# Side chains at the interface of a nanobody and DHAR2

A helical lysine, long, flexible and positively charged, stood out at this site on glutathione S-transferase DHAR2 from Brassicaceae. The binder was a nanobody, altered by one or two swaps at a time, and each design was compared with the best so far, the incumbent. All structures and binding effects described here were computed, and however reasonable they look, none was measured.

Target sequence: MALDICVKVAVGAPDVLGDCPFSQRVLLTLEEKKLPYKTHLINVSDKPQWFLDISPEGKVPVVKLDGKWVADSDVIVGLLEEKYPEPSLKTPPEFASVGSKIFGAFVTFLKSKDANDGSEKALVDELEALENHLKTHSGPFVAGEKITAVDLSLAPKLYHLEVALGHYKNWSVPESLTSVRNYAKALFSRESFENTKAKKEIVVAGWESKVNA

Starting nanobody: QVQLVESGGGLVQAGGSLRLSCAVSGRDLSLLIIGWFRQAPGKEREFVAGILWLIDKTYVADSAKGRFTISRDNAKNSVYLQMDSLKPEDTALYYCAAMDLVVAGDYSKESAYDYWGQGTQVTVSS

Predicted structure:
Amino acid sequence: MALDICVKVAVGAPDVLGDCPFSQRVLLTLEEKKLPYKTHLINVSDKPQWFLDISPEGKVPVVKLDGKWVADSDVIVGLLEEKYPEPSLKTPPEFASVGSKIFGAFVTFLKSKDANDGSEKALVDELEALENHLKTHSGPFVAGEKITAVDLSLAPKLYHLEVALGHYKNWSVPESLTSVRNYAKALFSRESFENTKAKKEIVVAGWESKVNA
Amino acid sequence: QVQLVESGGGLVQAGGSLRLSCAVSGRDLSLLIIGWFRQAPGKEREFVAGILWLIDKTYVADSAKGRFTISRDNAKNSVYLQMDSLKPEDTALYYCAAMDLVVAGDYSKESAYDYWGQGTQVTVSS
């Protein structure tokens, strides 16, 4: 039985998967566990009533599990691991927070209109923390040789960081952070990532209103 | 989910000071702007001050500049609004609210904020 998931539709393209990084996180989890799923594409700027009936807060992603629609990507990923424990994507607790501040620092810098507000440094500091973790631990992933939930949370965020900062700030991850760069490449080259990513122009379009707000 | 609990409201004389507190819980604050809004009787709710948690960047409405200061306490997951040189027109119900950085929106508009506290009353007597 295929799992039903509601995710964002691409801006301006009603039949194309959108750029929501939290939706992609859930899709990556489904792909890596090889769970069959069906996507329902939601126009978040003009939400249909049937969607509001199952998600009163109007947020994506939502997944139908055991007859109930569940929101929040943290909650959804946890329930998927509990219900479908094989293959395990469980991140050891000591690694669960690795890189956890990168997305906030990225969005802060992306939306910054003041070159001297410290937002770039805040992002670089968080990327350096990830660099140091990857250098001091064996394996290509945060917890070692096998991909886990923390990597699937980070992958869409690093993709958005690369695409959006490249476009809006002419900025890229410092070349000295070679472990972070290689880590991102490894994540982006996975079949699960290729099957779930939005095209770069969709990511750029998705950030446009947030950057200009 | 984000929970916000305000405290510190009360009655104060014009020219006096008051410090409001907002305890924030439920998720990582690094993705949030925390804002203070106020609503006087018969008026629309208006932006007072906000703080971008991650980099400690602050925003203060023109009506409050030079008088109100917003700050955070990382250890307590709390945001403070220090209100000095209070005027009778500052009398209002003050709300703490949270905006997710990943939404499109203006930090000075209440429509950008998805999470709200119950409010705390500030009354400034002449």

Numbering runs sequentially along each chain and follows no antibody scheme. In the starting model, the binder's CDR3 loop made backbone hydrogen bonds to that lysine, target Lys111. CDR1 rested against target Phe103 and Gly104, while CDR2 met target Ala105, Thr108, Asp117 and Ser119.

## 1. Gly105Asp

Gly105Asp, in CDR3, was predicted to be advantageous. The glycine had only grazed target Ala213, whereas the aspartate formed a salt bridge with target Lys111 and packed against Lys210 and Ala213. A negative charge beside these lysines probably helped, although the backbone hydrogen bonds of CDR3 also rearranged and binder Gln1 lost its hydrogen bond to target Glu57. The swap was carried forward.

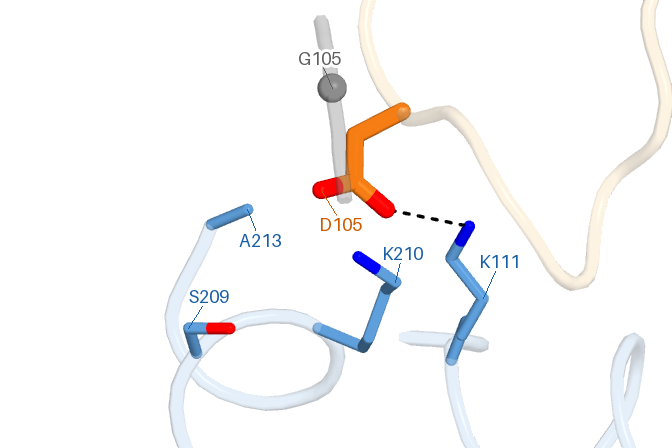
Gly105Asp, with the old side chain in gray, the new one in orange, and target Lys111, Ser209, Lys210 and Ala213 in blue. In every panel, a dashed line is a polar contact in that particular model; the description keeps to bonds found in a majority of the models.

## 2. Ile33Leu

The prediction for Ile33Leu, in CDR1, was advantageous, and the swap joined the incumbent. Neither side chain made steady contact with the target, and binder Val103 lost a backbone hydrogen bond to target Lys210. The contacts did not explain the gain.

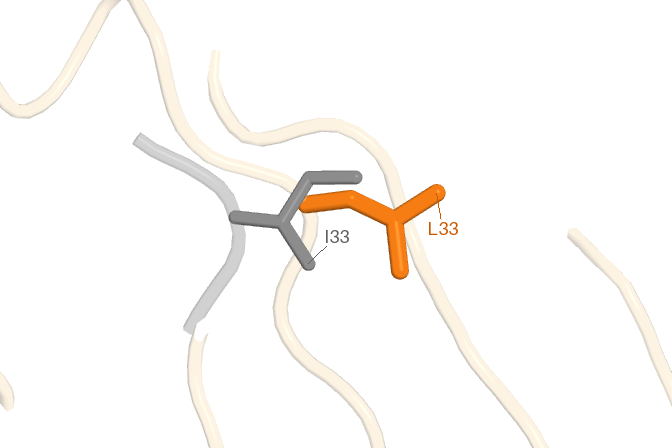
Ile33Leu, with no target residue near enough to be drawn.

## 3. Ile55Phe

In CDR2, Ile55Phe was predicted to be severely damaging. The isoleucine had nestled against target Thr108, Asp117 and Ser119, and with phenylalanine the nanobody could not be placed reliably. Both residues are hydrophobic, so the size or shape of the ring may have been the obstacle.

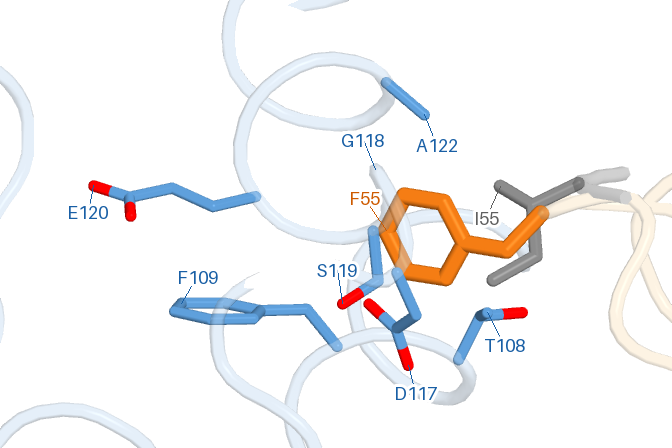
Ile55Phe laid onto the incumbent's pose, near target Thr108, Phe109, Asp117 and Ser119.

## 4. Asp105His

Asp105His came out as strongly damaging to predicted binding. In the incumbent's model this CDR3 aspartate lay against target Ala213, and the histidine variant had no dependable pose. Histidine is bulkier and mostly neutral, so it presumably could not offer the salt bridge to target Lys111 seen when the aspartate was introduced.

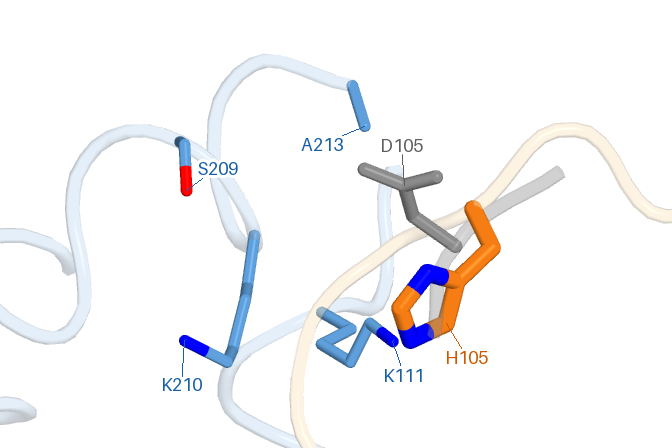
Asp105His overlaid on the incumbent's pose, with target Lys111, Lys210 and Ala213.

## 5. Leu101Asn

The CDR3 swap Leu101Asn was predicted to be highly damaging. The leucine had made a backbone hydrogen bond to target Lys111, and no convincing complex emerged with asparagine. A backbone bond does not require leucine, so that contact alone did not explain the loss. The side chain may have helped hold the loop in shape.

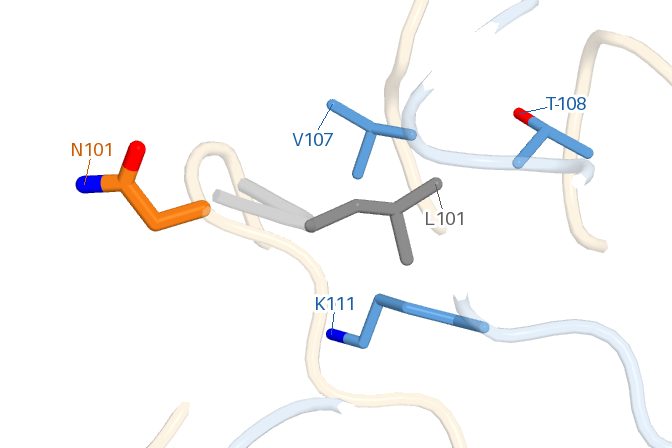
Leu101Asn placed on the incumbent's pose, beside target Val107, Thr108 and Lys111.

## 6. Leu54Asp + Lys57Tyr

Together, Leu54Asp + Lys57Tyr were predicted to be severely damaging. In CDR2, Leu54 had covered target Ala105 and Ala122, while Lys57 only brushed target Asp114 and Asp117. The variant's position was uncertain. A carboxylate would be a poor partner for alanines, and tyrosine removed a positive charge near acidic residues, but the two effects could not be separated.

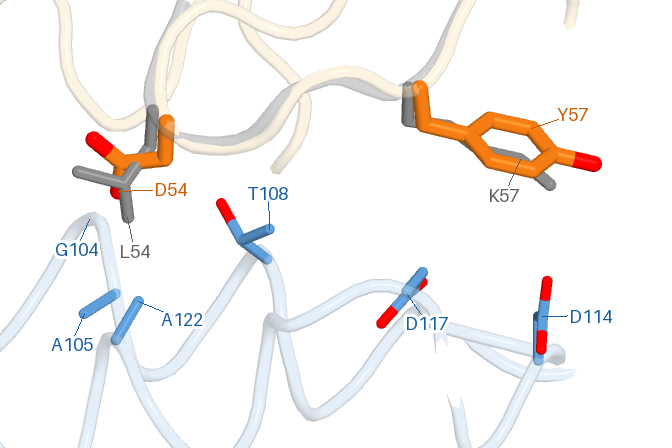
Leu54Asp + Lys57Tyr laid onto the incumbent's pose, with target Ala105, Asp114, Asp117 and Ala122.

## 7. Leu31Gly

Leu31Gly, in CDR1, was predicted to be tolerated, with essentially no change, and the incumbent stayed. Leucine had packed against target Phe103, Gly104 and Val107, while glycine scarcely reached Gly104. Binder Arg27 also lost its salt bridge to target Asp74, but binder Leu54 and Leu101 gained packing against target Thr108, which may have made up the difference.

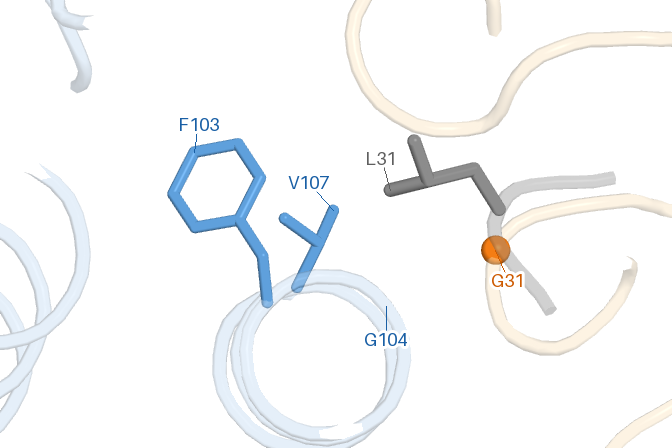
Leu31Gly beside target Phe103, Gly104 and Val107.

## 8. Val102Glu

A strongly damaging effect was predicted for Val102Glu in CDR3. Valine had touched target Val107, and glutamate left the binder without a trustworthy pose. With target Phe22, Phe103 and Trp207 nearby, a carboxylate would probably have shed its water for little in return.

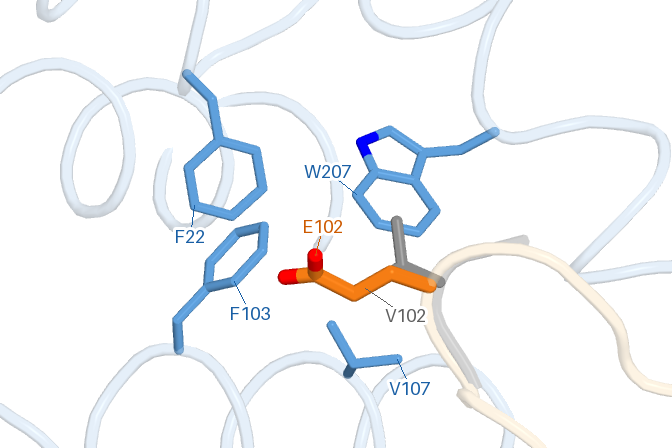
Val102Glu overlaid on the incumbent's pose, among target Phe22, Phe103, Val107 and Trp207.

## 9. Ile55Ser

Ile55Ser was computed to be very damaging. The isoleucine's fit against target Thr108, Asp117 and Ser119 gave way to an unresolved binding position. Those neighbours are polar, yet a small polar side chain did not serve, suggesting that isoleucine supplied useful packing against their carbon atoms.

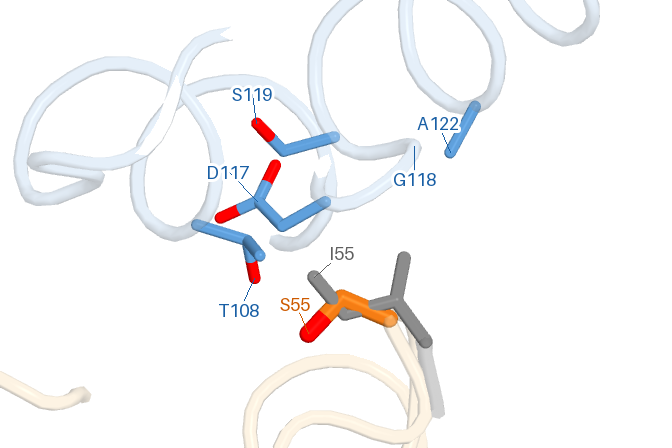
Ile55Ser placed on the incumbent's pose, near target Thr108, Asp117 and Ser119.

## 10. Leu54Val

For Leu54Val, the predicted effect was severely damaging. Leucine had spanned target Ala105 and Ala122, and the valine design could not be positioned with confidence. Valine is still hydrophobic, but it is shorter and branches nearer the backbone, so it may have fallen short of these small residues or strained CDR2.

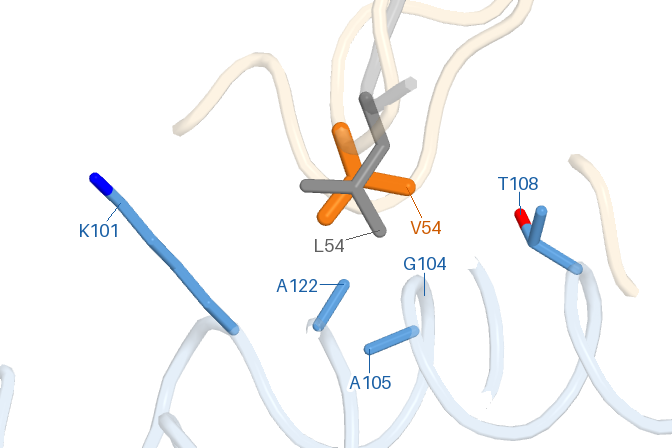
Leu54Val with target Gly104, Ala105, Thr108 and Ala122.

## 11. Ile55Val

Ile55Val was predicted to be highly damaging. Valine keeps isoleucine's branching and is just one carbon smaller, yet no reliable pose remained. The packing against target Thr108, Asp117 and Ser119 seemed to depend on the full reach of the side chain.

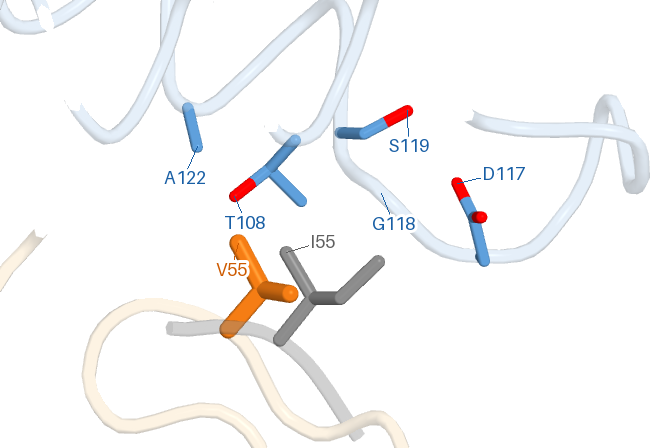
Ile55Val beside target Thr108, Asp117, Ser119 and Ala122.

## 12. Val102Asn + Ala104Glu

The CDR3 pair Val102Asn + Ala104Glu was strongly damaging in the prediction. Binder Val102 had leaned on target Val107, and binder Ala104 had made a backbone hydrogen bond to target Lys111. The variant yielded no credible complex. An amide among nonpolar target residues may have been costly, but the new glutamate could equally have been responsible.

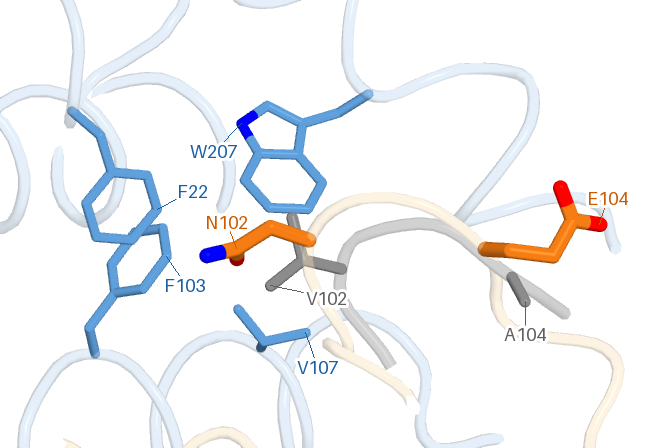
Val102Asn + Ala104Glu with target Phe22, Phe103, Val107 and Trp207.

## 13. Ile55Leu

Ile55Leu was predicted to be severely damaging. Isoleucine had sat against target Thr108, Asp117 and Ser119, while its isomer gave no well-defined pose. Because the two share size and hydrophobicity, the position of the branch appeared to matter, either for the fit or for the conformation of CDR2.

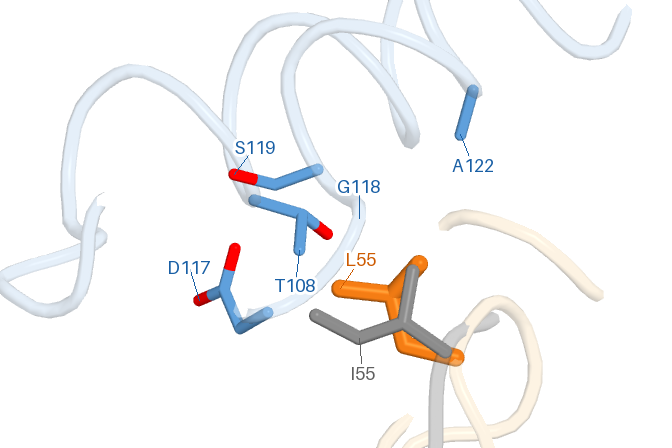
Ile55Leu near target Thr108, Asp117, Gly118 and Ser119.

## 14. Leu52Tyr + Val102Tyr

Leu52Tyr + Val102Tyr was predicted to be highly advantageous, and both swaps were carried forward. In CDR2, Tyr52 packed against target Thr108, which leucine had only skimmed. In CDR3, Tyr102 exchanged valine's contact with target Val107 for a broad fit against target Pro21, Phe22, Phe103, Trp207 and Lys210.

A large ring suits such an aromatic pocket, in a way that glutamate and asparagine presumably could not. Still, neither tyrosine was tried alone, so the gain belonged to the pair. It came even though binder Asp28 now lay near the like charge of target Asp74.

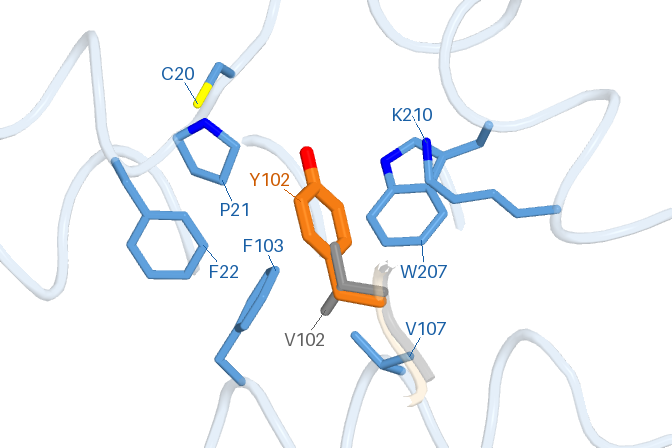
Val102Tyr among target Pro21, Phe22, Phe103, Trp207 and Lys210.

## 15. Ser30Glu + Ile55Val

Against the new incumbent, Ser30Glu + Ile55Val was predicted to be damaging. In CDR1, glutamate kept serine's packing against target Lys101 and added a salt bridge to it. In CDR2, valine made only glancing contact with target Thr108, Asp117, Ser119 and their neighbours. Given the earlier result for Ile55Val alone, the loosened packing probably outweighed any benefit from the charge pair.

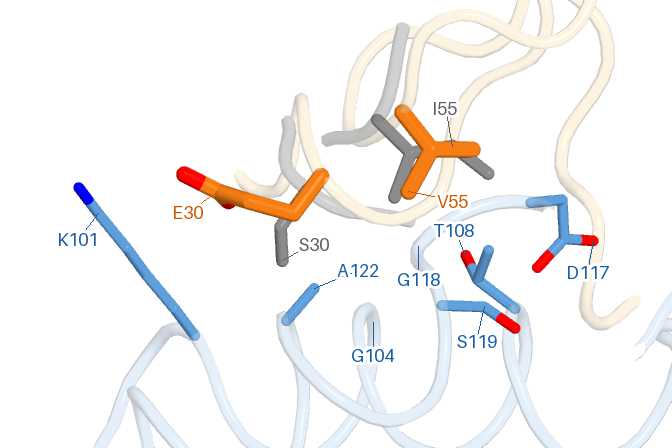
Ser30Glu + Ile55Val with target Lys101, Thr108, Asp117 and Ser119.

## 16. Asp114Asn

Asp114Asn, in the binder's CDR3, was predicted to be tolerated, making no real difference, and was not kept. The aspartate had been at the edge of contact with target Lys59, and asparagine had no steady partner on the target. This peripheral charge apparently contributed little.

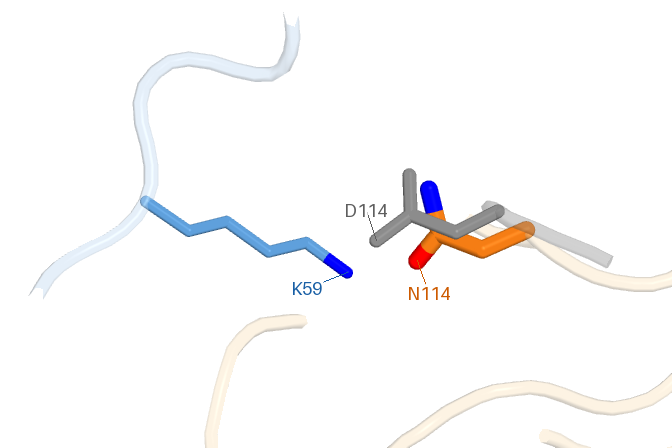
The binder's Asp114Asn swap beside target Lys59.

## 17. Ile55Ser

Made this time alongside Tyr52 and Tyr102, Ile55Ser was again predicted to be very damaging. Without isoleucine against target Thr108, Asp117 and Ser119, the nanobody had no reliable placement. Better packing elsewhere did not seem to relieve the demand on this position.

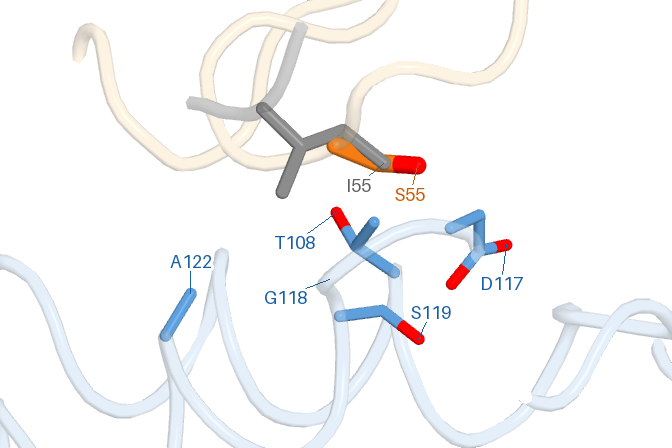
Ile55Ser with target Thr108, Asp117, Gly118 and Ser119.

## 18. Leu31Trp

The predicted effect of Leu31Trp, in CDR1, was strongly damaging. Tryptophan kept leucine's contacts with target Phe103 and Gly104, lost Val107 and reached Phe22. It may have crowded the pocket used by binder Tyr102. Excess bulk was a likelier cause than the lost contact, since glycine had been tolerated here, although in an earlier incumbent.

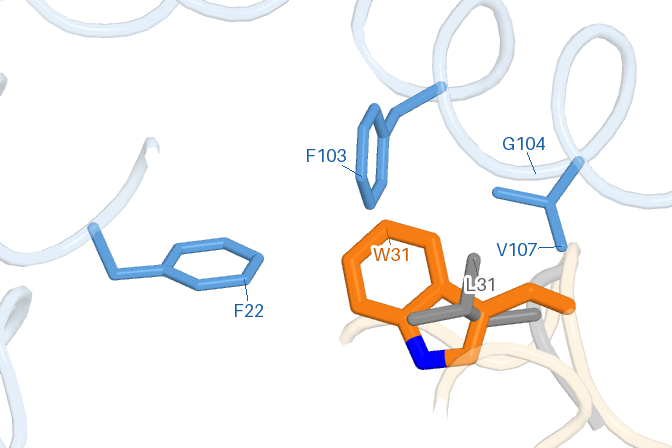
Leu31Trp beside target Phe22, Phe103, Gly104 and Val107.

## The best design and what the predictions favored

Design 14 was the best overall, carrying Ile33Leu + Leu52Tyr + Val102Tyr + Gly105Asp. It was predicted to be far better than the starting nanobody, and its interface was modelled with confidence.

Final nanobody: QVQLVESGGGLVQAGGSLRLSCAVSGRDLSLLLIGWFRQAPGKEREFVAGIYWLIDKTYVADSAKGRFTISRDNAKNSVYLQMDSLKPEDTALYYCAAMDLYVADDYSKESAYDYWGQGTQVTVSS

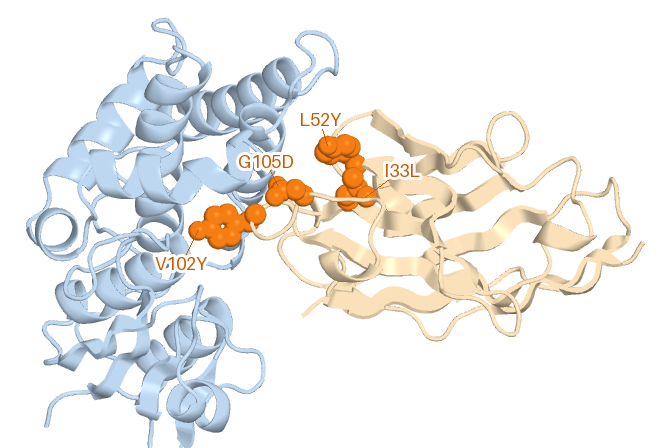
The whole final complex, with the target in pale blue, the binder in pale orange, and side chains that differ from the start as orange spheres.

In CDR3, the predictions favored a tyrosine at binder position 102, set among target Pro21, Phe22, Phe103 and Trp207, together with a CDR2 tyrosine at 52 against target Thr108. They also favored engaging target Lys111 through an aspartate at binder position 105 and backbone hydrogen bonds with binder Leu101 and Ala104. Leucine was preferred to isoleucine at binder position 33, for no reason visible in the contacts.

In CDR2 they favored exact aliphatic shapes: leucine at 54 over target Ala105 and Ala122, and isoleucine at 55 against target Thr108, Asp117 and Ser119. Salt bridges from binder Arg27 to target Asp72 and Asp74, and from binder Lys57 to target Asp117, accompanied this packing, though neither binder residue was swapped alone.

The binder's Leu31 side chain and Asp114 charge appeared dispensable. The changes to avoid, by these predictions, were tryptophan at 31, asparagine at 101, glutamate at 102, histidine at 105, and even conservative swaps at 54 and 55.